# Antibody side-chain chemistry at a charged nuclease surface

The site on this nuclease from Bacillota posed a mixed chemical problem. Hydrophobic side chains on its strands and helices lay among acidic and basic ones, beside a glycine-containing tail that carried both charges. An antibody Fv had to cover this surface while compensating for the water it displaced from polar groups.

Target sequence: MIENDVEKYLVERIAKIGGLAWKLTSPGISGVPDRIVIYHGKLYFIEVKRPGSKMRKLQEYRRKELGRQGFEVICLDSKKRVDIFIDEMKRGDGK

Starting Fv: VH: EVQLVESGGGLIQPGGSLRLSCVVSGFTINISSISWIRQAPGKGLEWVSVITNEGKTEYADSVKGRFTISRDSSQNTLYLQMNSLRAEDTAVYYCARRKLSLDAWGQGTLVTVSS VL: DIQMTQSPSPLSASVGDRVTITCQASQDITLYLNWYQQKPGKAPKLLIHDVNYLRAGVPSRFSGSGSGTDFTFTISSLQPEDIATYYCQQKYSSPVTFGGGTKVEIK

Folding the sequences together gives this model.
């Protein structure tokens, strides 16, 4: 419930600034991050915290896989965290 | 794999000039903010300068007017031109990528300013 | 500029001890705080971003907490390879600033 509200808030906030927040799925591969955020030529993998230790282990494994490819997964667990992420993303792009 | 390699450090007299380079691989330099961070021997970390992906620059007050950050996208290289060097500028100089945090650092290049 | 004050510095502890480092910001930085580890002769390494999110591959014995002005970094059971200097860093406003560092040693 709370994680669903955070994800909806992320999508709304990204849309307001002209970015994309697409749901990420990979058939046959579990534990991929929840969304890809795209803004002004930059791509971010986003994971909204989920309950359950099994899904946490798979999500951690996928985080490590992406890290080996040079991508950090950004974990968001509150609307305050979403606001911080968006603020930093906007400042980093400098457009 | 993301790598940053600094070079150009050395021994210089006060008042001299030196240009540091940071060659980047594993990402294109103009799509991320990149900073210079320095560390005086036995001391802590001090932010020096940043160039954003759009080319905006910022400097610490201690170096403003003396140091210039720039980049050459065709060579995937960041530069720090250091003029009017002082003994207090003696440090290891790191370049570091900033996506949302300083998540990739070079190994640093030592600048010693001494008569 | 936002000043970051770390304590203790230095810190001596035994293998297996719980180690706690605090970081205090001169103003409210909400959750805009990172922790870095620097081993002797090496570049700093990002361990924890945004107070309590461990970077992939960072051992679970490391943790962070806090908000606003007061932040804590904890090693639940100190290991020999954790000998390093630890820095907090605010990213709330430019210029980004670091704490003075806490050198962790084995006694």
């Amino acid at each position: 419930m709370i994680e669903n509200d955070v994800e909806k808030y992320l999508v709304e906030r990204i849309a307001k600034i002209g970015g994309l927040a697409w749901k990420l799925t990979s058939p046959g591969i579990s534990g991929v991050p929840d969304r890809i955020v795209i803004y002004h030529g930059k791509l971010y993998f986003i994971e909204v915290k989920r309950p359950g230790s099994k899904m946490r282990k798979l999500q951690e494994y996928r985080r490590k896989e992406l890290g080996r490819q040079g991508f950090e997964v950004i974990c968001l667990d509150s609307k305050k965290r979403v606001d911080i992420f968006i603020d930093e993303m906007k400042r980093g792009d400098g457009k | 794999e993301v790598q940053l390699v600094e070079s150009g450090g050395g021994l210089i007299q006060p008042g001299g000039s030196l240009r540091l380079s940071c060659v980047v691989s594993g990402f294109t330099i103009n799509i991320s903010s990149i900073s210079w961070i320095r560390q005086a021997p036995g001391k802590g970390l001090e932010w020096v300068s940043v160039i954003t992906n759009e080319g905006k620059t910022e400097y610490a007050d201690s170096v403003k007017g003396r140091f210039t950050i720039s980049r050459d996208s065709s060579q995937n290289t960041l530069y720090l031109q250091m003029n009017s060097l002082r003994a207090e500028d003696t440090a290891v100089y790191y370049c570091a990528r900033r996506k949302l945090s300083l998540d990739a650092w070079g190994q640093g290049t030592l600048v010693t300013v001494s008569s | 500029d936002i000043q970051m004050t770390q304590s203790p510095s230095p810190l001596s502890a035994s293998v297996g001890d719980r180690v706690t480092i605090t970081c205090q910001a001169s103003q409210d930085i909400t959750l805009y705080l990172n922790w870095y580890q620097q081993k002797p002769g090496k570049a700093p390494k990002l361990l924890i971003h945004d107070v309590n999110y461990l970077r992939a591959g960072v051992p679970s014995r490391f943790s962070g907490s806090g908000s606003g002005t007061d932040f804590t970094f904890t090693i639940s059971s100190l290991q020999p390879e954790d000998i390093a200097t630890y820095y907090c860093q605010q990213k709330y406003s430019s210029p980004v600033t670091f704490g003075g560092g806490t050198k962790v040693e084995i006694k």

Every structure and reported effect came from computation rather than measurement. Residues are numbered sequentially along each chain, not by an antibody convention. Each step compared a variant with the reference, the best design so far, and its swaps were carried forward only where stated.

## 1. CDR-L1 and CDR-L3

The first step combined light-chain Tyr32His, Tyr92Trp and Ser93Thr. Tyr32 had rested against target Ile84 and Glu88 and hydrogen-bonded to Asp87. The Tyr92 backbone had bonded to target Arg91, which Ser93 only grazed.

The combination was computed to be unfavorable. No reliable binding arrangement emerged, so the loss of the Tyr32 contacts was only a possible cause.

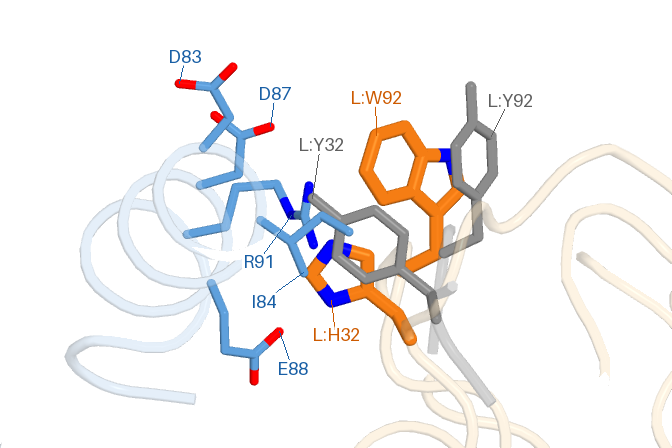
Light-chain Tyr32His and Tyr92Trp near target Ile84, Asp87, Glu88 and Arg91, with old side chains gray, new ones orange and target residues blue. Each close-up shows one of several predicted models, with close polar atoms joined by dashes; only those that persist from model to model count as bonds in the text.

## 2. CDR-L2

Light-chain Asp50Leu, Leu54Asp and Ala56Leu came together. Asp50 had sat near the like-charged target Glu88, the Leu54 backbone had bonded to target Arg63, and Ala56 had touched target Arg63 and Lys64.

The computed effect was neutral. Leu50 met target Ile84, Asp54 formed a salt bridge with target Arg63, and Leu56 extended to target Gly67. Losses elsewhere may have offset these gains, notably the packing of heavy-chain Leu100 against target Tyr44 and Phe85.

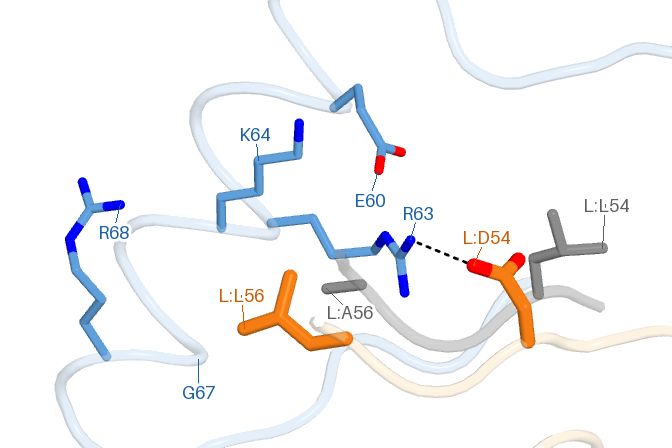
Light-chain Ala56Leu and Leu54Asp beside target Arg63, Lys64 and Gly67.

## 3. CDR-H1, CDR-L1 and CDR-L2

Heavy-chain Ser32Glu, at a position without a stable contact, accompanied light-chain Tyr32Ala and Asp50Tyr. Tyr32 had engaged target Ile84, Asp87 and Glu88, and the Asp50 backbone had bonded to target Arg81.

This variant was computed to be unfavorable and could not be placed with confidence. As in step 1, removing the tyrosine was a plausible but unisolated cause.

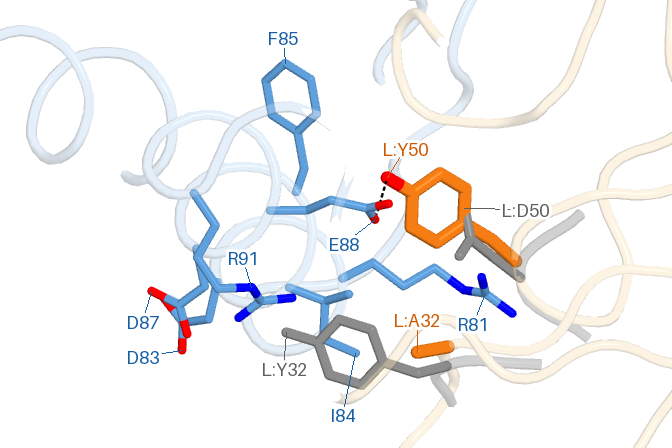
Light-chain Asp50Tyr and Tyr32Ala near target Arg81, Ile84, Asp87 and Glu88.

## 4. CDR-H2

Heavy-chain Glu58Lys reversed the charge of a residue with no consistent target partner. The swap was computed to make no appreciable difference, and the modelled complex was too uncertain to show why.

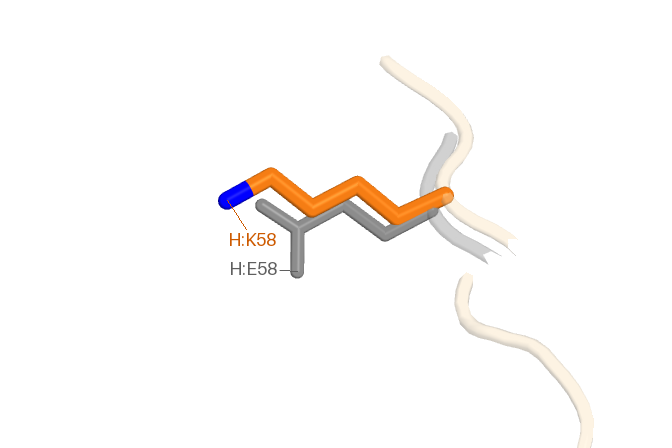
Heavy-chain Glu58Lys overlaid on the reference pose, with no target residue close enough to draw.

## 5. CDR-H1

Heavy-chain Ser32Tyr replaced a small side chain that had made no lasting contact with the target.

It was computed to be strongly favorable, and the variant became the reference. The tyrosine lay against target Lys42, probably because its ring could reach the lysine's hydrocarbon stem where serine could not. Light-chain Tyr32 also gained contact with target Arg91, and heavy-chain Asp103 no longer sat near the like charge of target Glu72.

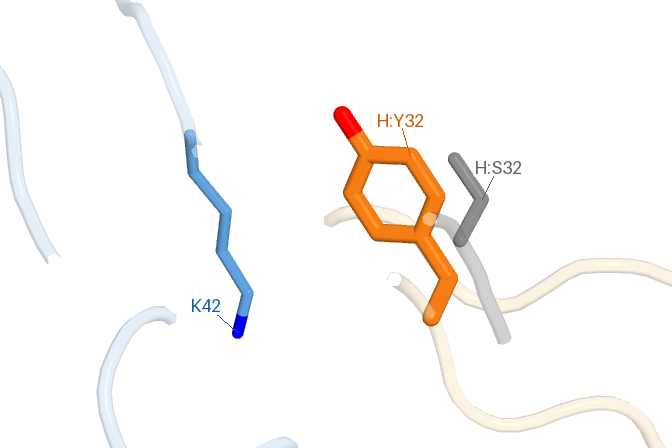
Heavy-chain Ser32Tyr beside target Lys42.

## 6. CDR-H2 and CDR-L3

This step joined heavy-chain Asn53Asp and Glu58Lys with light-chain Ser93Lys. Only Asn53 had held steady contacts, including hydrogen bonds to the backbone of target Gly92 and Asp93.

The set was computed to be favorable, and all three swaps entered the reference. Asp53 formed a salt bridge with target Lys42, and Lys58 another with target Asp93, while Lys93 merely brushed the tail. Complementary charges probably helped, although Glu58Lys alone had been neutral in the earlier background.

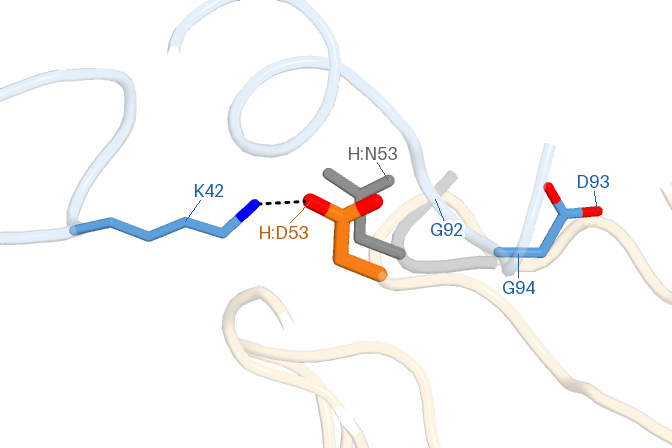
Heavy-chain Asn53Asp near target Lys42, Gly92 and Asp93.

## 7. CDR-H1

Heavy-chain Ile31Thr altered a residue that had lightly touched target Gly41 and Lys42. The computed outcome was essentially unchanged. Threonine still grazed Lys42, suggesting that hydrophobic bulk mattered little at this edge.

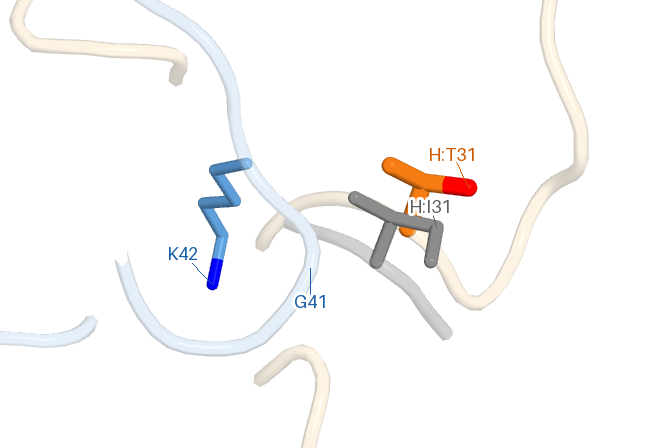
Heavy-chain Ile31Thr beside target Gly41 and Lys42.

## 8. CDR-L3

Light-chain Val96Ala trimmed a side chain with no regular target contact, and was computed to be neutral. Alanine found no partner either. Heavy-chain Arg98 lost its hydrogen bonds to the backbone of target Glu88 and Arg91, implying that those particular bonds were dispensable here.

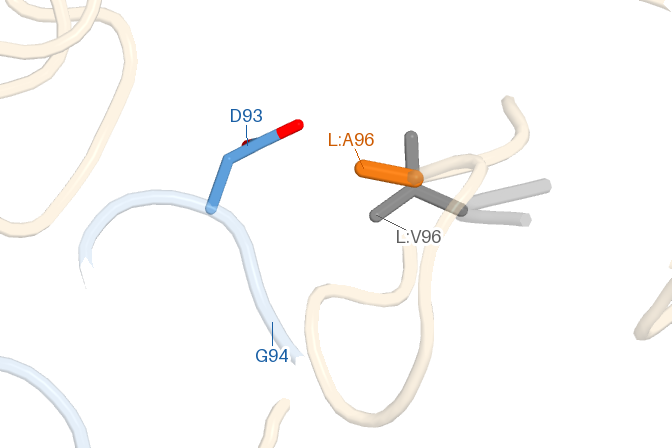
Light-chain Val96Ala with target Asp93 and Gly94.

## 9. CDR-H2 and CDR-H3

The swaps were heavy-chain Asp53Asn, Lys58Arg and Arg98Lys. Asp53 and Lys58 had paired with target Lys42 and Asp93, respectively. Arg98 had touched target Asp93 and bonded to the backbone of Glu88 and Arg91.

Together they were computed to be unfavorable. Asn53 only skimmed target Lys42, and neither Arg58 nor Lys98 held a contact. Three conservative swaps had thus removed two salt bridges and the backbone bonds, a likely cost that could not be assigned to any one of them.

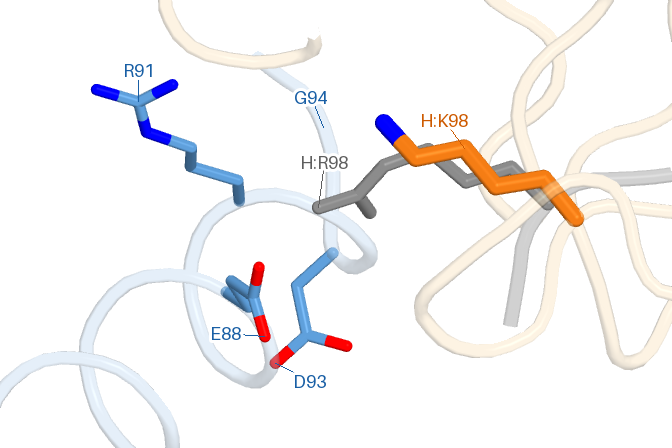
Heavy-chain Arg98Lys near target Glu88, Arg91 and Asp93.

## 10. CDR-H3

Heavy-chain Lys99Ile replaced a hydrogen-bond donor to the backbone of target Gly70.

The swap was computed to be strongly unfavorable. Isoleucine packed against target Tyr44 and other contacts appeared, but heavy-chain Tyr32 left target Lys42 and heavy-chain Arg98 lost its bonds to the target backbone. The branched, nonpolar residue may have shifted the heavy-chain loops as well as forfeiting the lysine's bond.

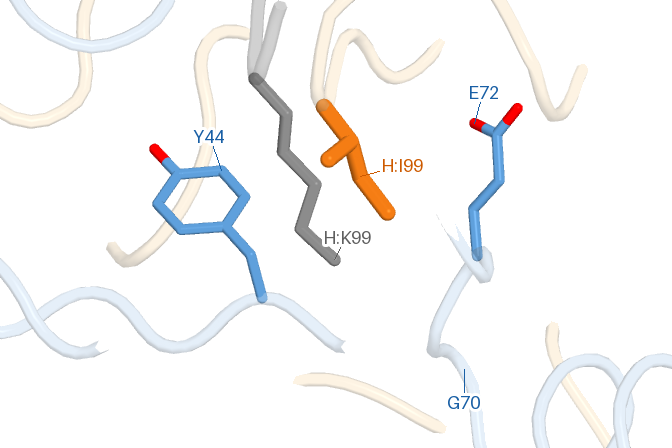
Heavy-chain Lys99Ile among target Tyr44, Gly70 and Glu72.

## 11. CDR-L3

Light-chain Tyr92His changed a residue in marginal contact with target Arg91, Gly94 and Lys95. It was computed to be neither favorable nor unfavorable. Histidine bonded to Arg91 through its own backbone, an interaction that presumably needed no particular ring.

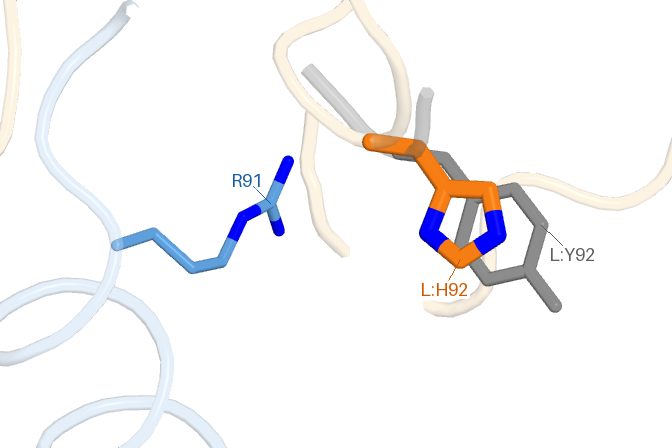
Light-chain Tyr92His beside target Arg91.

## 12. CDR-H1, CDR-H3 and CDR-L2

Heavy-chain Ile34Val and Arg98Lys were combined with light-chain Tyr53Leu. Ile34 had lacked a target partner, whereas Arg98 had engaged target Glu88, Arg91 and Asp93. Tyr53 had packed against target Cys75 and Arg81 and hydrogen-bonded to both, as well as to Asp77.

The result was computed to be unfavorable. Val34 remained uninvolved, Lys98 kept only the Asp93 contact, and Leu53 scarcely reached the target. Since step 8 had tolerated losing the same Arg98 bonds, the missing tyrosine was a reasonable suspect, though it was not tested alone.

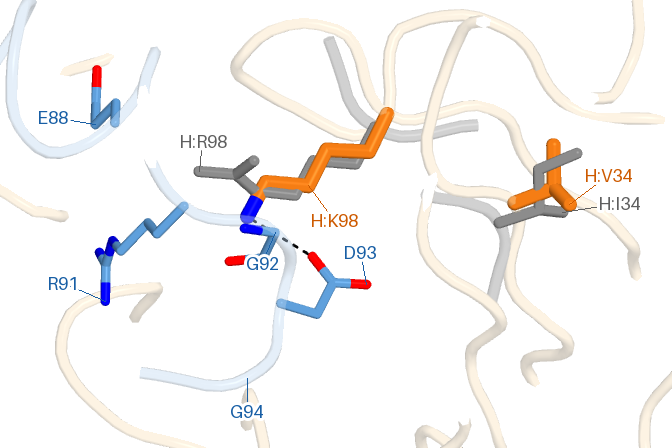
Heavy-chain Arg98Lys and Ile34Val with target Glu88, Arg91 and Asp93.

## 13. CDR-L2 and CDR-L3

Light-chain Val51Lys, Ala56Asp and Ser94Glu introduced three charges. Val51 had grazed target Arg81, and Ser94 the target's tail. Ala56 had touched target Arg63 and bonded through its backbone to target Glu72.

This set was computed to be strongly unfavorable, with no dependable pose to explain it. One possibility was repulsion between the new carboxylates and target Glu72 and Asp93.

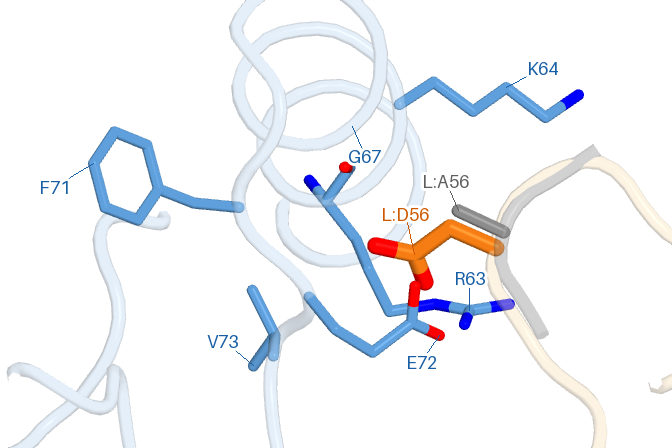
Light-chain Ala56Asp overlaid on the reference pose near target Arg63, Lys64 and Glu72.

## 14. CDR-H2 and CDR-L3

Heavy-chain Val50Arg and Lys58Arg accompanied light-chain Lys91Gln. Val50 had touched target Asp93, while Lys58 and Lys91 had formed salt bridges with target Asp93 and Glu88, respectively.

Computed to be favorable, the variant became the reference. Both arginines paired with target Asp93, which also gained a hydrogen bond from light-chain Ser94, and Gln91 hydrogen-bonded to target Glu88. Surrounding the aspartate more fully probably helped. Arg58 had found no partner in step 9, so its role apparently depended on its neighbours.

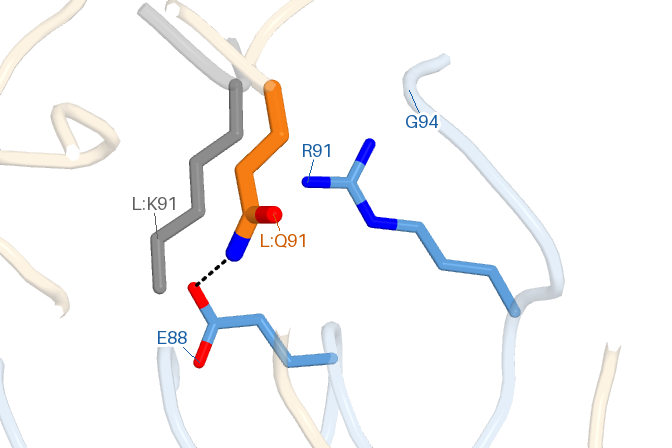
Light-chain Lys91Gln near target Glu88, Arg91 and Gly94.

## 15. CDR-H2, CDR-H3 and CDR-L3

Heavy-chain Arg50Val and light-chain Gln91Lys restored earlier residues, alongside heavy-chain Lys99His. Arg50 had paired with target Asp93, Gln91 had bonded to target Glu88 and Arg91, and Lys99 had only brushed target Tyr44 and Glu88.

The step was computed to be unfavorable. Val50 lost the Asp93 contact, Lys91 regained its salt bridge, and His99 lay against target Tyr44 and Phe71. As in step 10, heavy-chain Tyr32 left target Lys42, so either that shift or the missing arginine could have contributed.

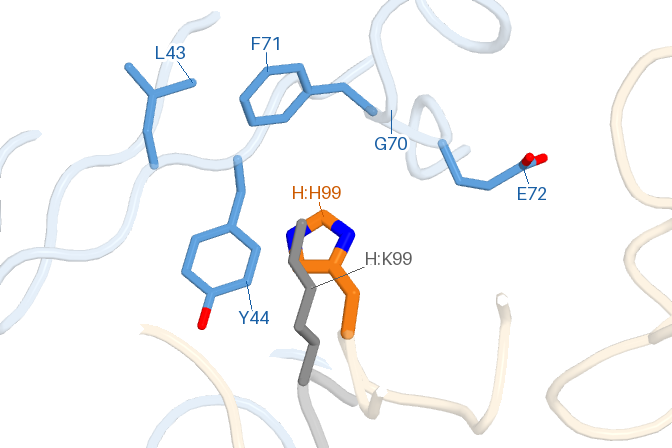
Heavy-chain Lys99His among target Tyr44, Gly70 and Phe71.

## 16. CDR-H3

Heavy-chain Arg98Tyr replaced a residue that had hydrogen-bonded to the backbone of target Arg91 and Gly92, while lying near the positive charge of Arg91.

This single swap was computed to be strongly unfavorable, and no credible arrangement was obtained. A rigid, neutral ring may have fitted poorly where flexible arginine had met the tail, since lost backbone bonds alone had been tolerated in step 8.

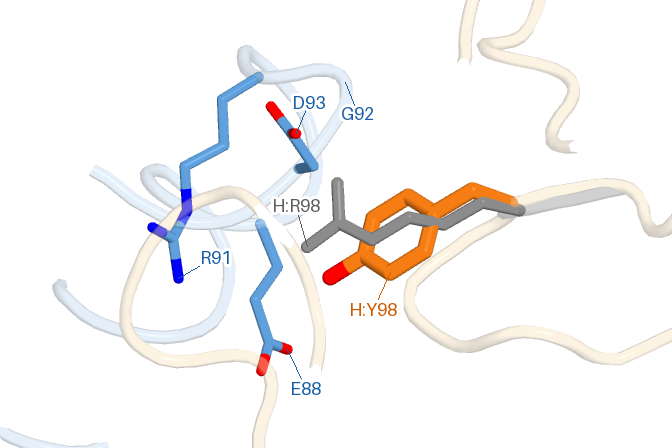
Heavy-chain Arg98Tyr overlaid on the reference pose near target Arg91, Gly92 and Asp93.

## 17. CDR-H2 and CDR-L2

Heavy-chain Arg50Glu was combined with light-chain Tyr53Gln and Leu54Tyr. Arg50 had paired with target Asp93, Tyr53 had engaged target Cys75 and Arg81, and the Leu54 backbone had bonded to target Arg63.

The three swaps were computed to be strongly unfavorable and left the geometry unresolved. An acid facing Asp93 and the loss of the Tyr53 ring were both plausible causes.

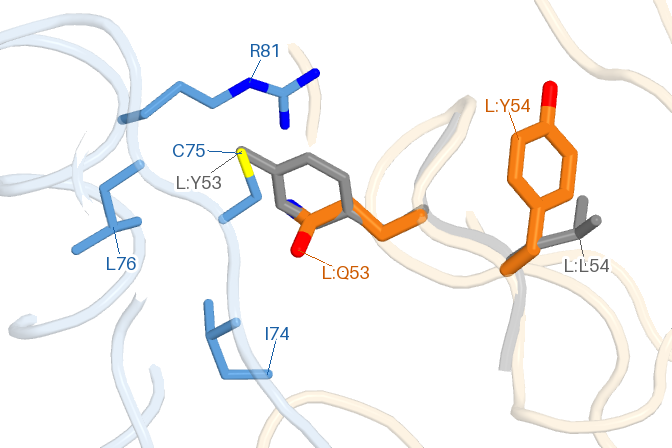
Light-chain Tyr53Gln and Leu54Tyr overlaid on the reference pose near target Ile74, Cys75 and Arg81.

## What the predictions favored

The best design was the reference from step 14, computed to be far more favorable than the start, with a moderately confident predicted interface. It carried heavy-chain Ser32Tyr, Val50Arg, Asn53Asp and Glu58Arg, and light-chain Lys91Gln and Ser93Lys.

Final Fv: VH: EVQLVESGGGLIQPGGSLRLSCVVSGFTINIYSISWIRQAPGKGLEWVSRITDEGKTRYADSVKGRFTISRDSSQNTLYLQMNSLRAEDTAVYYCARRKLSLDAWGQGTLVTVSS VL: DIQMTQSPSPLSASVGDRVTITCQASQDITLYLNWYQQKPGKAPKLLIHDVNYLRAGVPSRFSGSGSGTDFTFTISSLQPEDIATYYCQQQYKSPVTFGGGTKVEIK

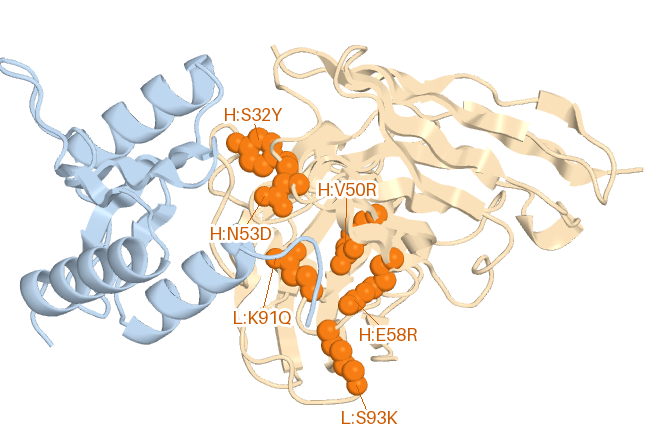
The final complex, with the target pale blue, the binder pale orange and side chains that differ from the start as orange spheres.

On the heavy chain, the predictions favored tyrosine at 32 and an acid at 53 around target Lys42, and basic side chains at 50 and 58 around target Asp93. They also favored keeping the long, basic heavy-chain Arg98 and Lys99. Single swaps supported the choices at 32, 98 and 99, whereas the others rested on combinations.

Heavy-chain Leu100, never varied, covered the hydrophobic patch of target Tyr44, Ile74, Phe85 and Met89. Light-chain Tyr32 and Tyr53 each combined ring packing with hydrogen bonding, and every variant lacking either fared worse, though always with other swaps present. Heavy-chain 31 and light-chain 92 and 96 tolerated modest changes.

The predictions argued against isoleucine at heavy-chain 99 and tyrosine at heavy-chain 98, and less certainly against acids near target Asp93 or Glu72. Overall, they favored matching the charges of target Lys42 and Asp93 while preserving the aromatic and hydrophobic contacts across the rest of the site.